The binder covers a largely helical surface near the C-terminal end of its target, an HTH-type transcriptional regulator from Bacillota, where nonpolar side chains lie among charged and polar ones. It is a 91-residue minibinder that meets this surface with two helices. All structures and binding effects here are computed predictions, and experiments might show something different.

Target sequence: MDEKLTQSRDSLIQALGRQSAFWGLGKTAGEMYAVLYLSAEPVSLEELAQRLKVTKGNISIAVRQLEQLGMVRRSWQKGDRRVFFEVETDFWKIAHSVLGLRHKPEFDQSFNLVEESTRLAKQAVPSEERDIVIKRLQMLQEFYCTLDSVVEAVLAINPDRLKTVVEMFKLLASGGKQHDKNEK

Starting binder: SEYERQLRRLMRRLRRQHRAYARVMRKGRRRINEIRDLSRDIRFAGGNDQDLLRQKAAAQAADAVLAAELDRIDIVTEDIIRQIRELRAAH

Each candidate is made from the parent, meaning the best design so far. Every residue mentioned with a number above 100 is the target's, and the rest are the binder's.

True or false: relative to the starting binder, Arg88 to Gln in helix 2 would favor binding.

Result: False; predicted binding is essentially unaffected, so the parent stays. Arginine hydrogen-bonds to the target's loop backbone at Gly176 and Lys177. Glutamine keeps the Gly176 bond and adds a backbone bond to Gln178, apparently an even trade.

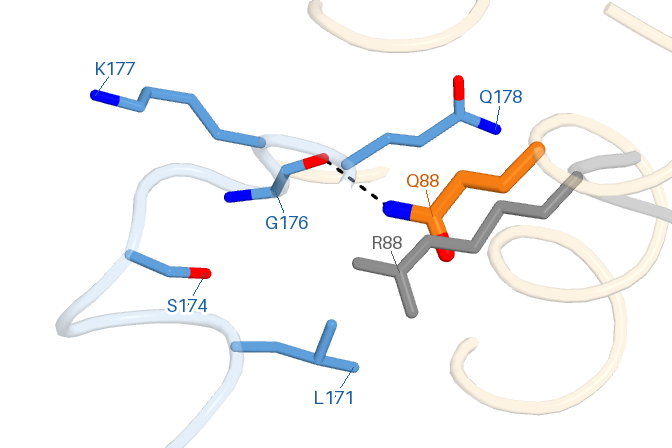
Arg88 to Gln, with the old side chain gray, the new one orange, and target residues including Gly176, Lys177 and Gln178 blue. Throughout, dashed lines are the polar contacts of just the one model drawn; the text goes by what most predictions agree on, which may be fewer bonds.

Say whether Arg88 to Leu raises binding.

Result: It doesn't; it lowers predicted binding. Leucine's side chain cannot hydrogen-bond to the loop, but this candidate cannot be placed reliably on the target, so the cause is uncertain.

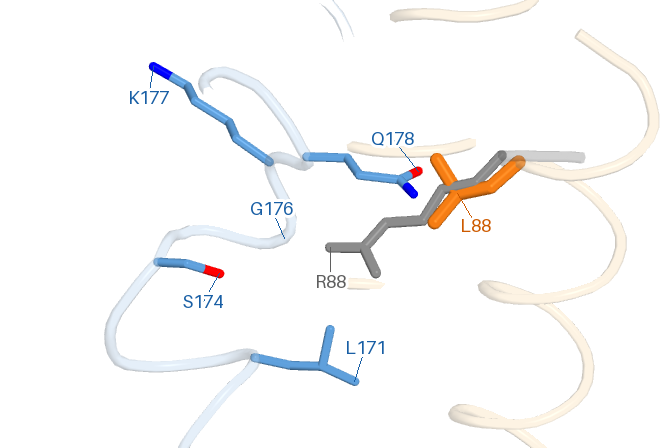
Arg88 to Leu, overlaid on the parent's pose near target Gly176, Lys177 and Gln178.

How does Asp63 to Lys in helix 2 affect recognition of the target?

Result: Predicted recognition improves, and the mutation is kept. Aspartate has no lasting contact, whereas lysine forms a salt bridge with target Glu152. A longer, positive side chain probably suits this acidic neighbor better than a short, negative one.

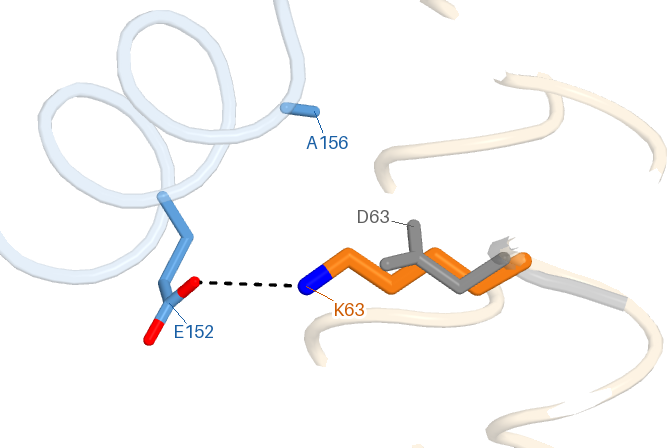
Asp63 to Lys near target Glu152 and Ala156, with the old binder overlaid on the new pose.

True or false: Arg29 to Leu in helix 1, together with Arg88 to Gln, would favor binding.

Result: True; the predicted gain is large, and both mutations are carried forward. Leu29 rests against target Ser149 as arginine did, while binder Arg36 gains a hydrogen bond to that serine. Gln88 only grazes Gly176, without arginine's loop bonds. Since Gln88 alone made little difference earlier, Leu29 is the likelier contributor, perhaps by making room for Arg36.

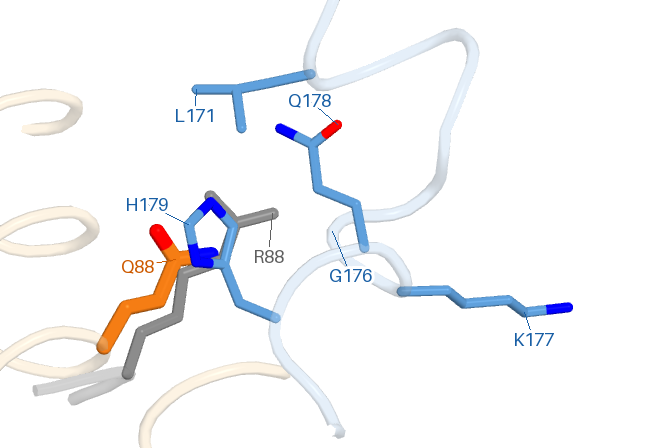
Arg88 to Gln beside target Leu171 and Gly176 through His179.

Say whether Gln88 to Ser raises binding.

Result: It doesn't; computed binding is flat, and Gln88 stays. A faint contact with target Gly176 gives way to a faint one with Gln178, so little seems to be at stake between these polar side chains.

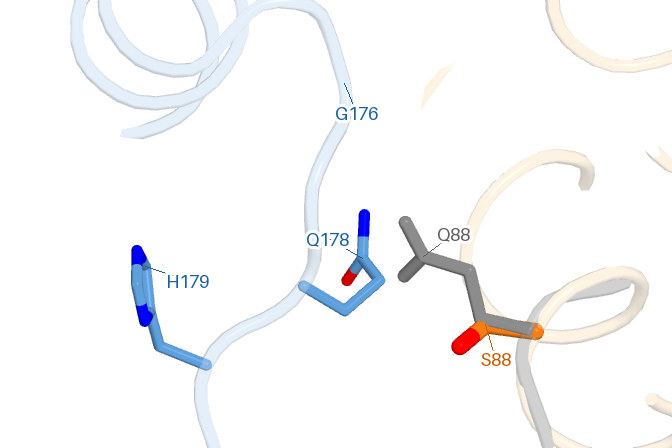
Gln88 to Ser near target Gly176, Gln178 and His179.

What does Met11 to Lys in helix 1 do to recognition?

Result: Predicted recognition suffers greatly. Methionine nestles against target Leu172 and Gly175, while lysine only brushes these and their neighbors. Although binder Arg15 gains contact with Leu172, a charged tip is probably a poor match for this nonpolar patch.

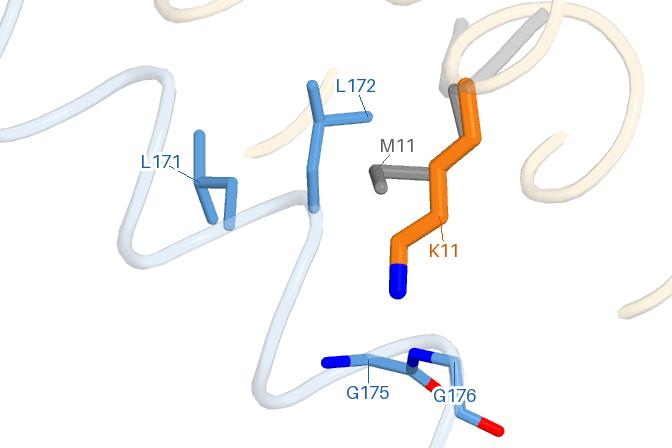
Met11 to Lys with target Leu171, Leu172, Gly175 and Gly176.

True or false: Ile32 to Met in helix 1 would favor binding.

Result: False; it is predicted to disfavor binding. Methionine retains the contact with target Glu152 and also reaches Ala156, but nearby contacts shift. Binder Leu29 moves from Ser149 to Ala153, and Arg36 loses both its Cys145 contact and its Ser149 hydrogen bond. Those losses may outweigh the added packing.

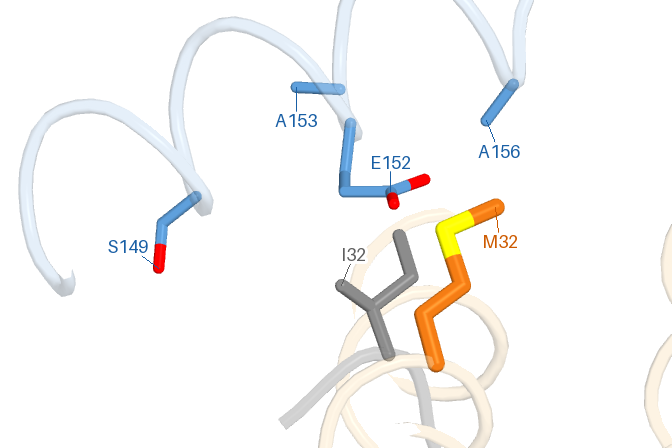
Ile32 to Met with target Ser149, Glu152, Ala153 and Ala156.

Say whether Ile80 to Val in helix 2 raises binding.

Result: It doesn't; modelled binding is level, and the parent stays. Neither side chain holds a contact with the target, which may explain why trimming a carbon matters so little.

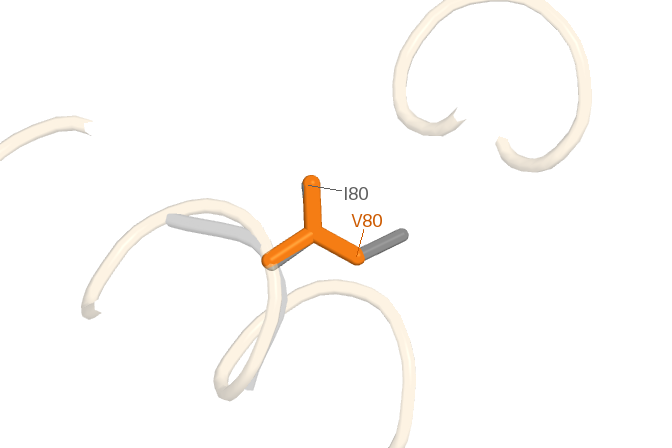
Ile80 to Val, with no target residue near enough to show.

How does recognition respond to Arg85 to Tyr in helix 2?

Result: Predicted recognition looks essentially the same, so Arg85 remains. Its salt bridge with target Glu167 is replaced by a hydrogen bond and packing from tyrosine, and both side chains lie against Leu171. The ring and hydroxyl seem to compensate for the missing charge.

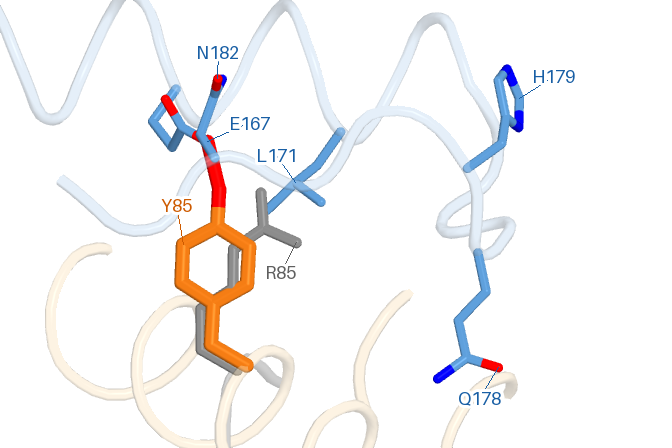
Arg85 to Tyr with target residues including Glu167 and Leu171.

True or false: Arg43 to Met in helix 1, with Ala67 to Ser in helix 2, would favor binding.

Result: False; binding is expected to weaken. Arg43 hydrogen-bonds to target Asn112 and forms a salt bridge with Glu115, while Ala67 skims Ala156. Neither replacement engages the target steadily, and binder Leu29 and Asn33 let go of Ser149. Losing arginine's polar bonds is a plausible cause, though neither mutation is tested alone.

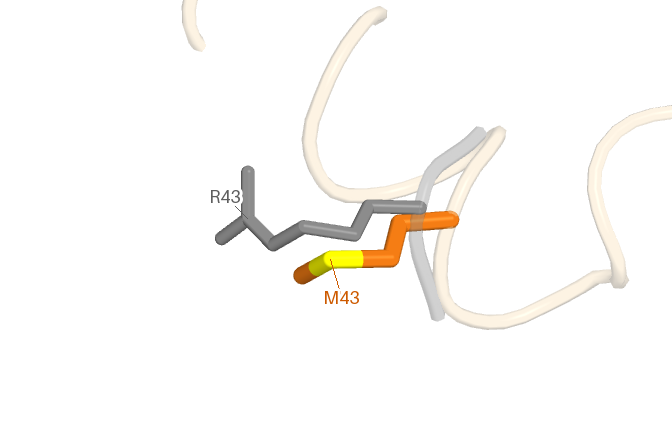
Arg43 to Met, with the old binder overlaid on the new pose and no target residue close enough to show.

Say whether Asp74 to Leu in helix 2 raises binding.

Result: It does in the prediction, and this candidate becomes the parent. Aspartate lies against target Arg161 without forming a salt bridge. Leucine preserves that contact and adds Val165. Binder Tyr21 also gains Met168 and Phe169, and Leu70 meets Ile157, suggesting that the nonpolar center of the interface fits more closely.

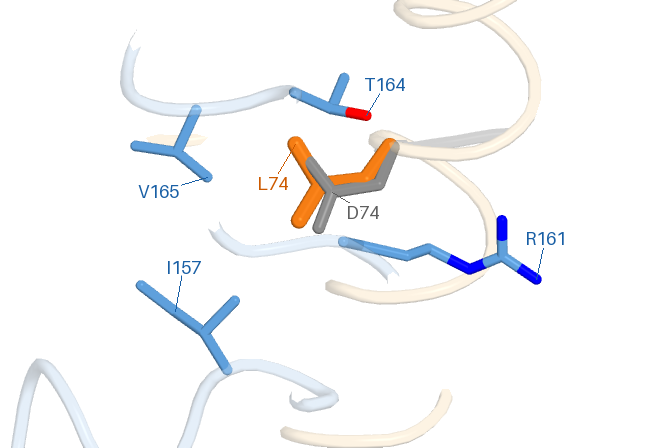
Asp74 to Leu with target Ile157, Arg161, Thr164 and Val165.

What happens to recognition with Met25 to Val and Ile32 to Met, both in helix 1?

Result: Predicted recognition suffers. Met25 spans target Ala153 and Ile157, but the shorter valine hardly reaches Ala153. Met32 keeps the Glu152 contact, while binder Arg36 again loses its bond to Ser149. Because Met32 was unfavorable alone, valine's share of the decline is unclear.

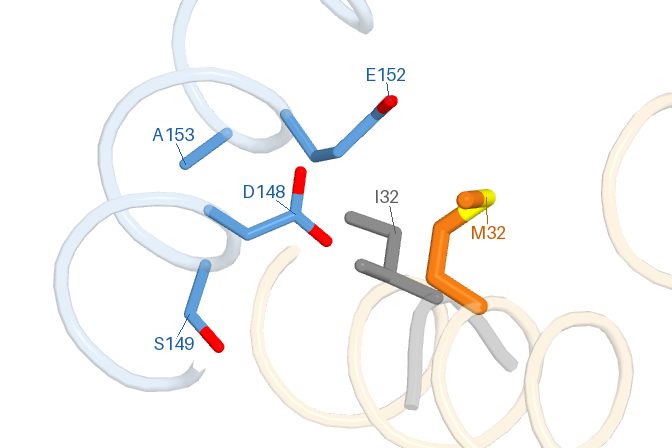
Ile32 to Met with target Asp148, Ser149, Glu152 and Ala153.

True or false: Arg40 to Ala in helix 1, with Leu74 to Tyr in helix 2, would favor binding.

Result: False; predicted binding falls sharply. Alanine gives up arginine's contact with target Glu115. Tyrosine keeps Arg161 and Val165 and adds Asn158, but binder Tyr21 loses Phe169, and Met25 and Leu29 change partners. The bulky ring may disturb the fit, though either mutation could be responsible.

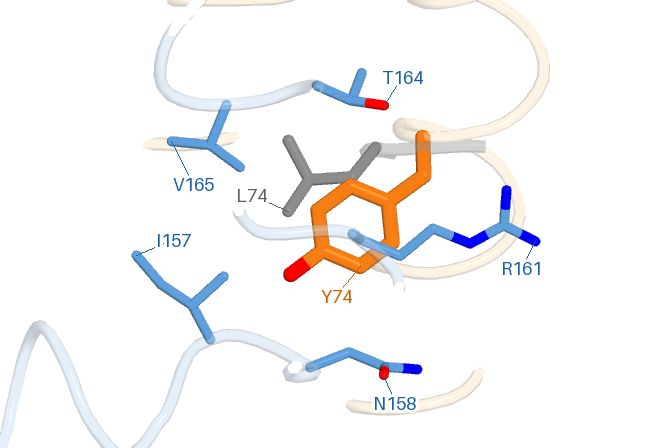
Leu74 to Tyr with target residues including Asn158, Arg161 and Val165.

Say whether Arg26 to Ala in helix 1, with Lys56 to Arg in helix 2, raises binding.

Result: It doesn't; computed binding is about the same, and neither is kept. Both positions lack a stable target contact before and after. Binder Arg85 slips off Leu171 at no evident cost.

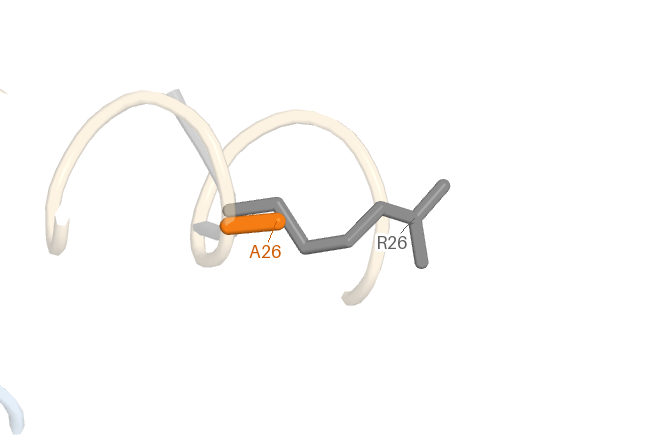
Arg26 to Ala, with no target residue within drawing distance.

In the present parent, how does Gln88 to Ser affect recognition?

Result: Predicted recognition is much the same, and the parent stays. Here glutamine hydrogen-bonds to the backbone of target Gly176 and leans on Gln178, whereas serine merely brushes Gln178. That loop bond appears dispensable.

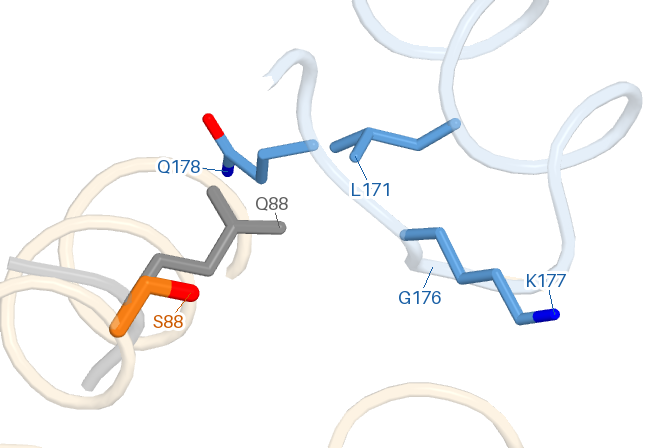
Gln88 to Ser with target Leu171, Gly176, Lys177 and Gln178.

The best design overall carries Arg29 to Leu, Asp63 to Lys, Asp74 to Leu and Arg88 to Gln. It is predicted to bind far better than the start, and its interface is modelled with confidence.

Final binder: SEYERQLRRLMRRLRRQHRAYARVMRKGLRRINEIRDLSRDIRFAGGNDQDLLRQKAAAQAAKAVLAAELDRILIVTEDIIRQIRELQAAH

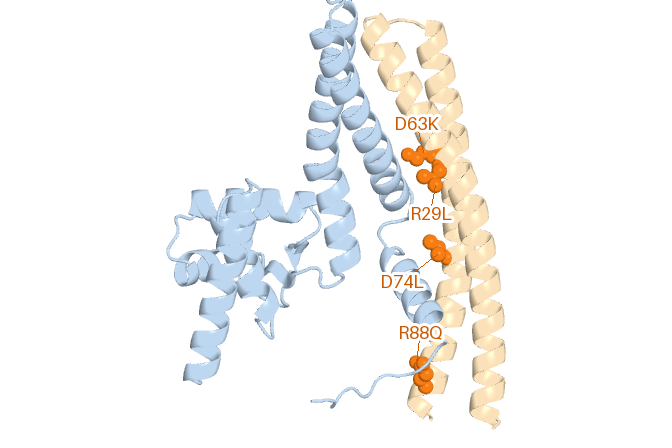
The final complex, with the target pale blue, the binder pale orange, and side chains that differ from the start as orange spheres.

The predictions favor a nonpolar center with matched charges around it. Binder Met11, Leu14, His18, Tyr21 and Ile81 cover the target surface around Met168, Phe169, Leu171 and Leu172, with Met25 against Ile157. Leucine suits position 74 beside Val165 and probably position 29 beside Ser149, while isoleucine is preferred at 32. Positive side chains face the target's acids: Lys63 at Glu152, Arg36 at Asp148 and Arg43 at Glu115, although only Lys63 is tested in isolation. Position 88 tolerates the polar residues tried, 85 accepts tyrosine, and the changes at 26, 56 and 80 matter little.

The predictions disfavor lysine at 11, methionine at 32, aspartate at 63 or 74, and leucine at 88, as well as Met43 combined with Ser67 and, more strongly, Ala40 combined with Tyr74.